A phenylalanine sits on a strand of the target, a DUF1840 domain-containing protein from Pseudomonadota. A 63-residue minibinder lays its second strand alongside that strand and rests its first helix against the aromatic ring. All structures and outcomes here are computed predictions, untested by experiment.

Target sequence: MLVTFKCKACGNVLMFGDVARQMLSMMGHCENIPGALEAEEVPDALANLKAAAQKIHQDEQAMKNQGDNQQPETEVDDVGSLDYEPVVSLHTRATPLIEMLEIAARENCYVMWQEG

Starting binder: SSPEEVNREIERIGERIAEAAKRGDFRRIREIVREANRKFIVTVPIYREKNGELDVDIVIAPQ

The predicted pose of the binder on its target:
């Protein structure tokens, strides 16, 4: 499923698969597509998304610290891979949408999303 | 480049990925992502099984 987030004050953000629904949940919004945040709703959604992304990041760091000696390093690359691709955490994938919501909050703009 | 041109280019990239995903052509998806990453923020594709089908998670945004 391809979902596009739009705000008149910045460029579009495209999300494939379940990423868009994960972002909506982290914003504290229902996962319905299409949908929108009115301008007055944007600040709360931004705060929720930032807090959720930060919580995920902190939990990942805490788990690494606790299990460092017990967990084999996953940095051993699959030798059969044609291109080495870094693991991208959910908090990193949220960054473009966080930036869109920050702009929308400053400009007092609504944000909308739709399939396609 | 203008914001409208950027949005049109992102939309075209999204369409190409969607078409390749319908065919299960993940090699083609990696090619499209690699080229798009020259101009745009594109996250590494994450592949998962969903209802017996392979699916992909990608985020594309302007720089």
């Amino acid at each position: 499923m391809l979902v596009t987030f739009k705000c008149k004050a910045c460029g579009n953000v495209l999300m494939f698969g379940d990423v868009a629904r994960q972002m909506l949940s982290m914003m504290g919004h229902c996962e319905n597509i299409p949908g929108a945040l009115e301008a007055e709703e944007v600040p709360d959604a931004l705060a929720n998304l930032k807090a959720a992304a930060q919580k995920i990041h902190q939990d990942e760091q805490a788990m690494k610290n606790q299990g460092d000696n017990q967990q084999p390093e996953t940095e051993v690359d699959d030798v059969g891979s044609l291109d080495y691709e870094p693991v991208v955490s959910l908090h990193t994938r949220a960054t473009p949408l966080i930036e869109m919501l920050e702009i929308a909050a400053r400009e007092n703009c609504y944000v909308m999303w739709q399939e396609g | 480049s203008s914001p409208e041109e950027v949005n049109r280019e992102i939309e075209r990239i999204g369409e190409r990925i969607a078409e390749a995903a319908k065919r299960g052509d993940f090699r083609r998806i990696r090619e499209i992502v690699r080229e798009a990453n020259r101009k745009f923020i594109v996250t590494v594709p994450i592949y998962r099984e969903k209802n017996g089908e392979l699916d992909v998670d990608i985020v594309i945004a302007p720089q």

The phenylalanine is Phe16, and the target surrounds it with nonpolar side chains, including Leu14, Met15 and Pro96, and with the charged Asp18 and Arg93. Each step makes one mutation in the parent, the best binder so far.

Problem: In which direction does Y47F push predicted binding?

Solution: Upward, and the variant becomes the parent. Tyr47, on the binder's first strand, has no lasting contact with the target, while Phe47 grazes the target's Glu75, Val76 and Asp78. Binder Val56 also gains a backbone hydrogen bond with target Gly17. Dropping the hydroxyl while keeping the ring may help the strands settle together.

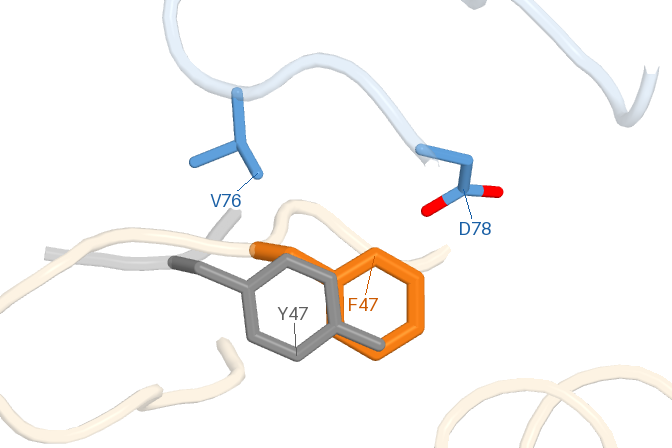
Y47F is shown with the old side chain in gray, the new one in orange, and target Val76 and Asp78 in blue. In every panel, a dashed line is a polar contact in that particular model; the description keeps to bonds found in a majority of the models.

Problem: Does A61L strengthen or weaken the modelled complex?

Solution: It weakens it greatly, so the parent stays. Ala61, just past the binder's second strand, nestles against target Val13 and Pro96. With leucine there is no reliable bound arrangement, which suggests too little room for a larger side chain.

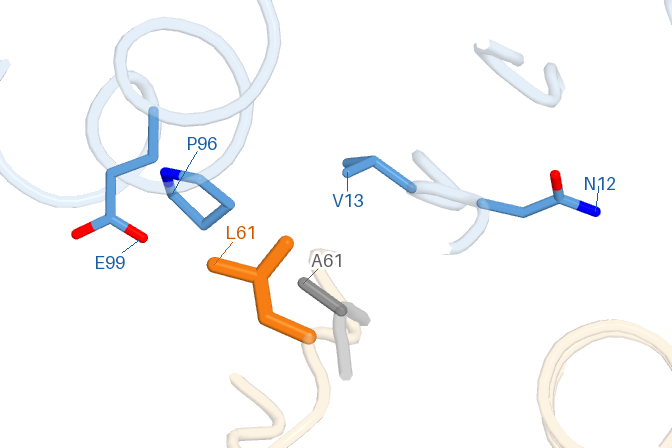
A61L is overlaid on the parent's pose, beside target Asn12, Val13, Pro96 and Glu99.

Problem: Where does the I58K variant stand against the parent in predicted binding?

Solution: Far behind. Binder Ile58 pairs its backbone with target Phe16 and also presses against that residue. The lysine variant cannot be placed on the target with confidence, plausibly because it brings a charge to a greasy contact.

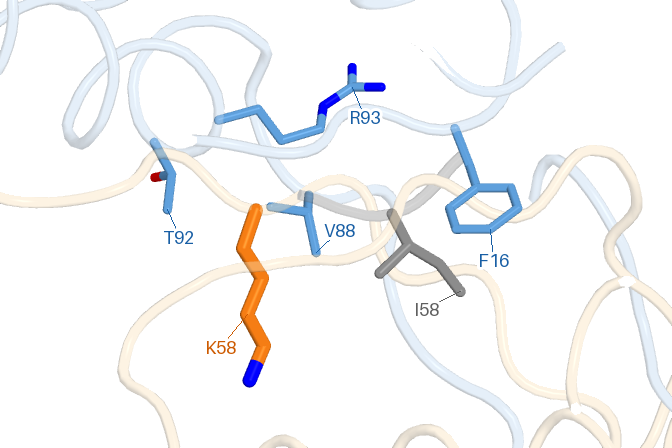
I58K is overlaid on the parent's pose, beside target Phe16, Val88, Thr92 and Arg93.

Problem: Say whether D57V raises predicted binding.

Solution: It doesn't; it lowers it sharply. Asp57, on the binder's second strand, forms a salt bridge with target Arg93 and a hydrogen bond to the backbone of target Asp18. A valine side chain can make neither, which may be why no dependable complex emerges.

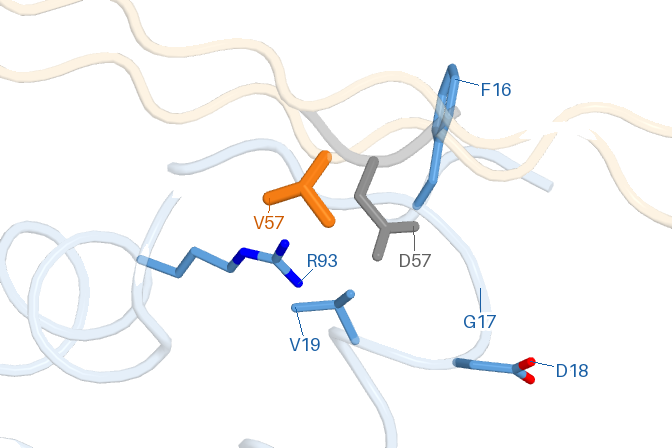
D57V appears with target Phe16, Gly17, Asp18, Val19 and Arg93.

Problem: Which way does F26I move computed binding?

Solution: Upward, and the mutation is carried forward. Phe26, on the binder's second helix, leans on target Asp78, whereas Ile26 makes no persistent contact. A nonpolar ring is an indifferent partner for a carboxylate, so little may be lost, but the contacts do not explain the gain.

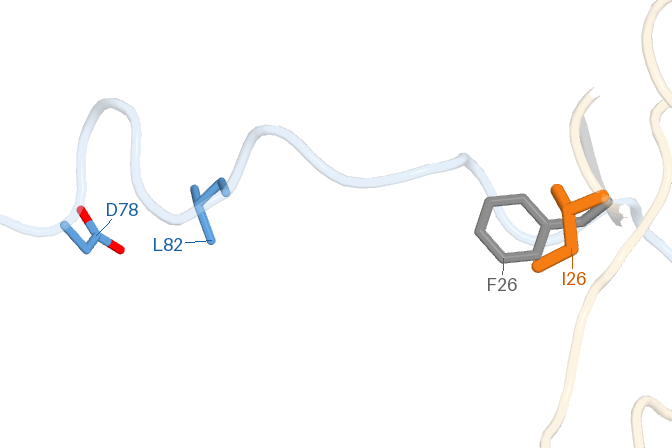
F26I appears with target Asp78 and Leu82.

Problem: Is the complex expected to be stronger or weaker with N37R?

Solution: Neither, so the parent keeps Asn37. That residue, on the binder's second helix, has no regular partner on the target, while the longer arginine reaches target Glu85 for a salt bridge. Binder Ile10 gains contact with target Asn12, but binder Ile46 loses target Val88, and these changes may offset one another.

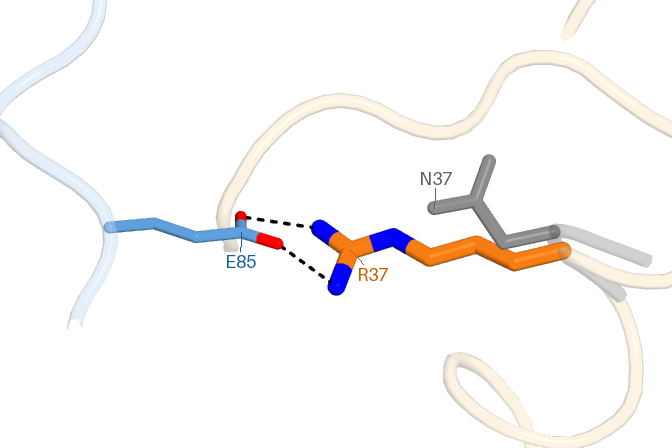
N37R is shown with target Glu85.

Problem: How does the D57L variant compare with the parent in modelled binding?

Solution: It falls far behind. The parent's Asp57 pairs with target Arg93, and the leucine variant finds no convincing position on the target. Leucine is roughly the shape of aspartate, so the missing carboxylate is the likelier cause.

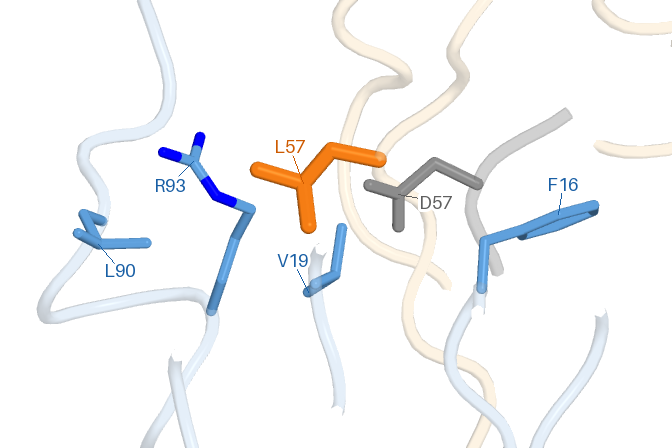
D57L appears with target Phe16, Val19, Leu90 and Arg93.

Problem: Does N7D raise predicted binding?

Solution: It doesn't; it lowers it by a wide margin. Asn7, on the binder's first helix, lies against target Asn12 and hydrogen-bonds to its backbone. Asp7 keeps both interactions, so the contacts leave the drop unexplained. One possibility is that a charged group costs more to pull out of water here than a neutral amide.

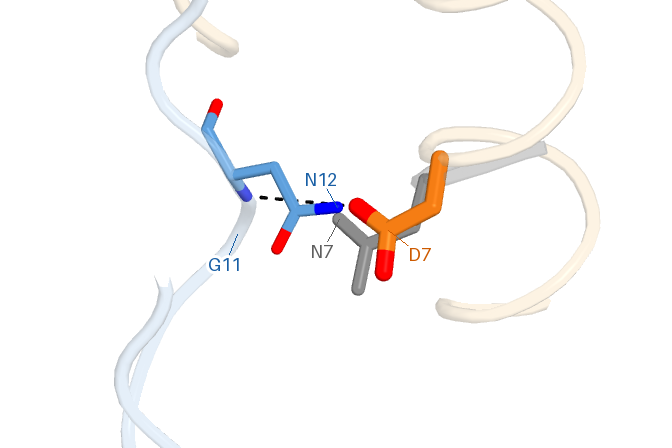
N7D is shown with target Gly11 and Asn12.

Problem: In which direction does F47I push computed binding?

Solution: Steeply downward. Binder Phe47 only brushes target Glu85 in this parent, and Ile47 only brushes target Asp83, which hardly accounts for the loss. Since tyrosine is also workable here, an aromatic ring may support the binder's own fold.

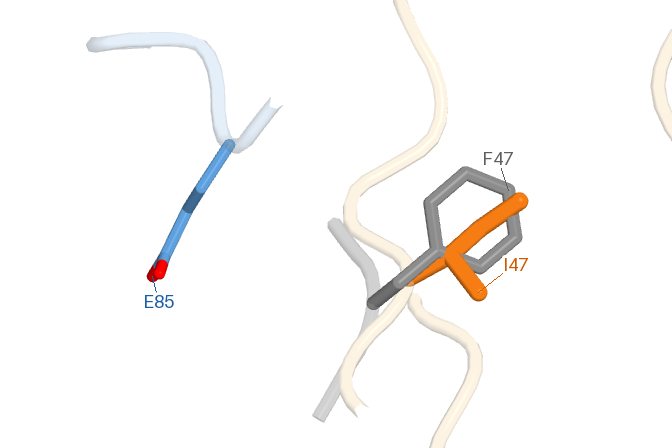
F47I appears with target Glu85.

Problem: Does R30E strengthen or weaken the predicted complex?

Solution: It does neither, and Arg30 stays. In this comparison neither arginine nor glutamate holds on to the target from this spot on the binder's second helix, which is consistent with the charge reversal mattering little.

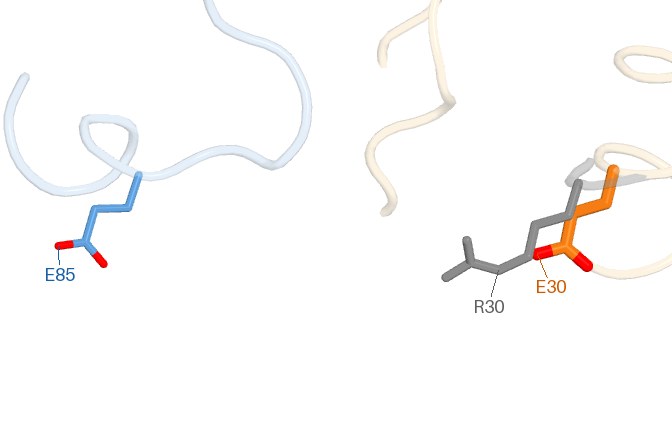
R30E is shown with target Glu85.

Problem: Where does the V44P variant stand relative to the parent in expected binding?

Solution: Ahead, and it becomes the new parent. Val44, in the loop before the binder's first strand, rests on target Val88, and proline does too. Elsewhere, binder Arg48 gains a salt bridge with target Asp18, while binder Val59 loses touch with target Val19. Proline restricts the backbone and may hold the loop in a shape suited to the target.

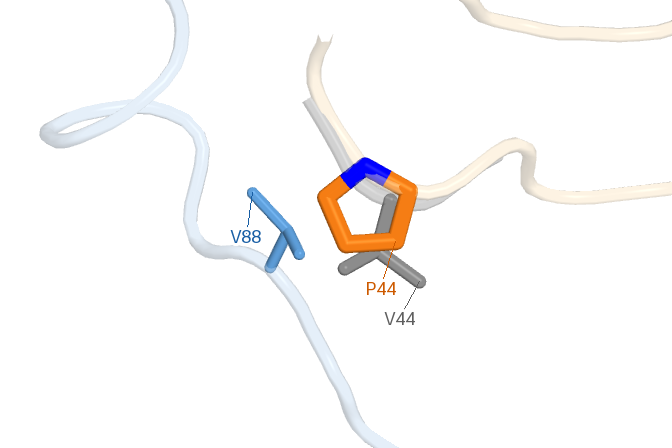
V44P appears with target Val88.

Problem: Say whether G14V raises modelled binding.

Solution: It doesn't; it lowers it severely. Gly14, on the binder's first helix, skims target Leu2, Leu14 and Phe16. Valine makes fuller contact with Leu2 and Phe16, but binder Ile17 and Ile58 both lose their packing against Phe16. Binder Val56 trades its backbone bond with target Gly17 for contact with Phe16, and binder Val59 regains target Val19. The added bulk seems to wedge the surrounding interface out of place.

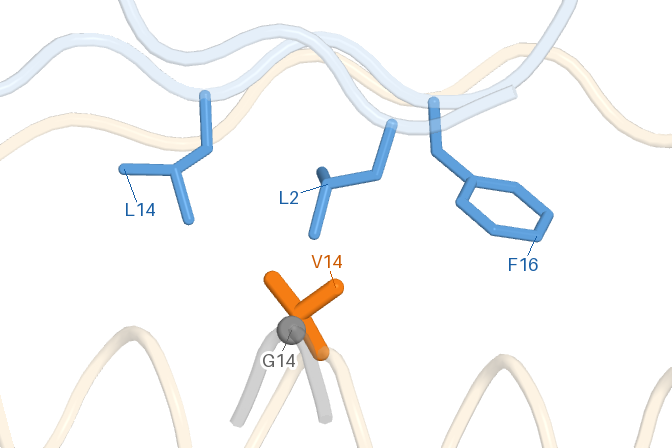
G14V is shown with target Leu2, Leu14 and Phe16.

Problem: Which way does N37R push predicted binding in the current parent?

Solution: Upward, and it is kept. Where binder Asn37 has no stable contact, arginine again bridges to target Glu85. Binder Ile10 gains target Asn12 and binder Val59 recovers target Val19, though binder Arg48 loses its bridge to target Asp18. Only V44P separates this parent from the one in which N37R makes no difference, so the benefit may depend on the proline.

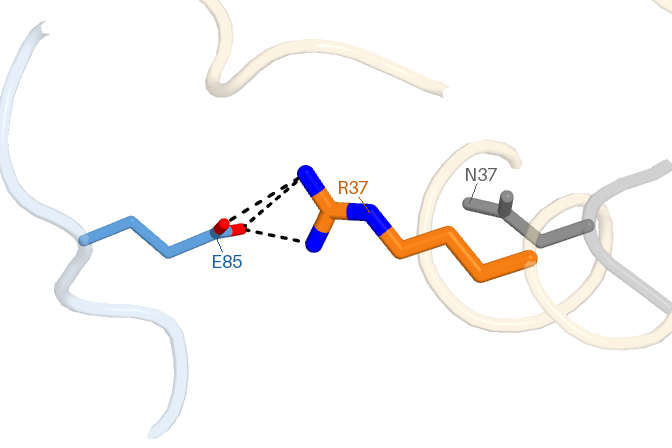
N37R appears with target Glu85.

Problem: Does R34L make the computed complex stronger or weaker?

Solution: Neither, and the parent is unchanged. Arg34, on the binder's second helix, forms a salt bridge with target Asp83, and leucine puts no contact in its place. The bridge appears dispensable, perhaps because water competes well for both charges.

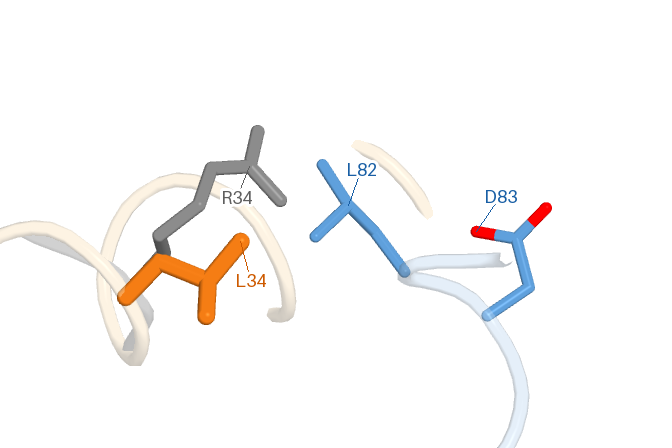
R34L is shown with target Leu82 and Asp83.

Problem: Where does the D57F variant rank against the parent in predicted binding?

Solution: Far behind. Binder Asp57 now touches target Val19 as well as bridging to target Arg93, and phenylalanine yields no trustworthy bound structure. Like valine and leucine, it is nonpolar, which points to chemistry more than size as the trouble.

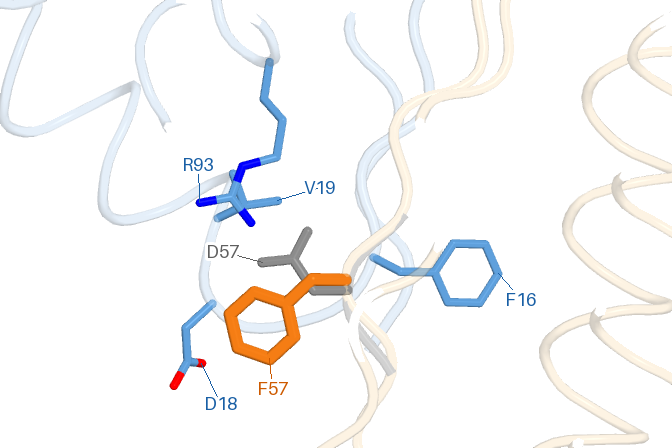
D57F appears with target Phe16, Asp18, Val19 and Arg93.

Problem: Is A18V expected to raise binding?

Solution: No; binding is predicted to be flat, and Ala18 remains. From the binder's first helix, alanine touches target Phe16, whereas valine touches target Leu2. One nonpolar contact apparently substitutes for another.

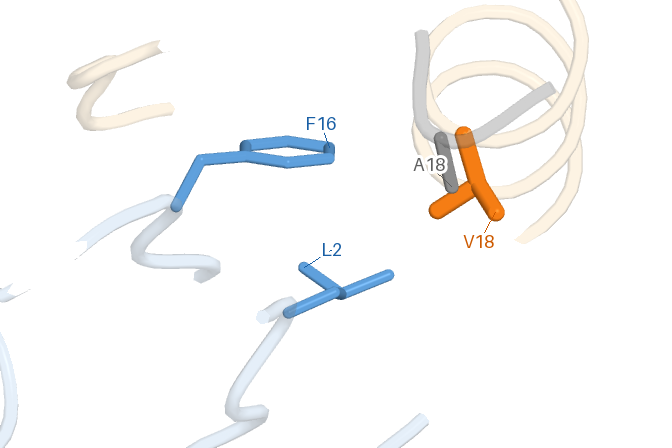
A18V is shown with target Leu2 and Phe16.

Problem: In which direction does I46V push modelled binding?

Solution: Nowhere; it stays about level, and the parent stands. Ile46, on the binder's first strand, touches target Val87 and Arg93, and the shorter valine keeps only Val87. Arg93 also loses its contact with binder Thr43 and its bridge to binder Asp57, which now lies near the like-charged target Asp18. New salt bridges, from binder Arg30 to target Asp83 and binder Arg48 to target Asp18, may compensate.

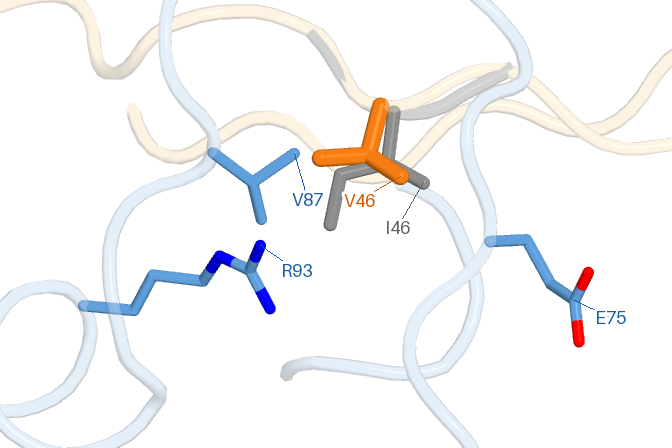
I46V appears with target Glu75, Val87 and Arg93.

The best design of the series carries F26I, N37R, V44P and Y47F. It is predicted to bind far better than the starting binder, and its interface is modelled with confidence.

Final binder: SSPEEVNREIERIGERIAEAAKRGDIRRIREIVREARRKFIVTPPIFREKNGELDVDIVIAPQ

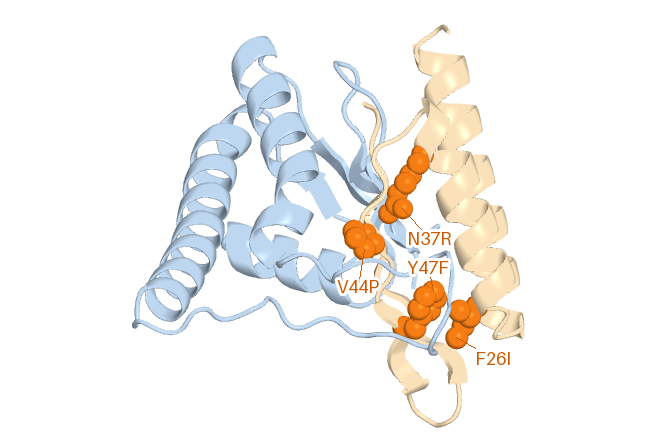
The whole final complex shows the target in pale blue and the binder in pale orange, with side chains that differ from the start as orange spheres.

The predictions favor a binder that pairs a strand with the target's, using the backbones of Val56, Ile58 and Ile60 against target Gly17, Phe16 and Leu14. Nonpolar side chains surround that pairing: binder Ile17, Ala18 and Ile58 cover target Phe16, binder Ile10 meets target Leu14, and binder Val59 lies among target Met15, Val19, Arg93 and Pro96. Among the binder's polar positions, neutral Asn7 is preferred beside target Asn12, and Asp57 beside target Arg93, although that salt bridge can lapse without cost in a variant that keeps the aspartate.

Toward the binder's edges, the predictions favor phenylalanine at 47, isoleucine over phenylalanine at 26, proline at 44 against target Val88 and, alongside that proline, arginine at 37 reaching target Glu85. Binder positions 18, 30, 34 and 46 tolerate the mutations tried. The changes to avoid are added bulk at Gly14 or Ala61, a positive charge at 58, a negative charge at 7, isoleucine in place of the ring at 47, and a nonpolar side chain at 57.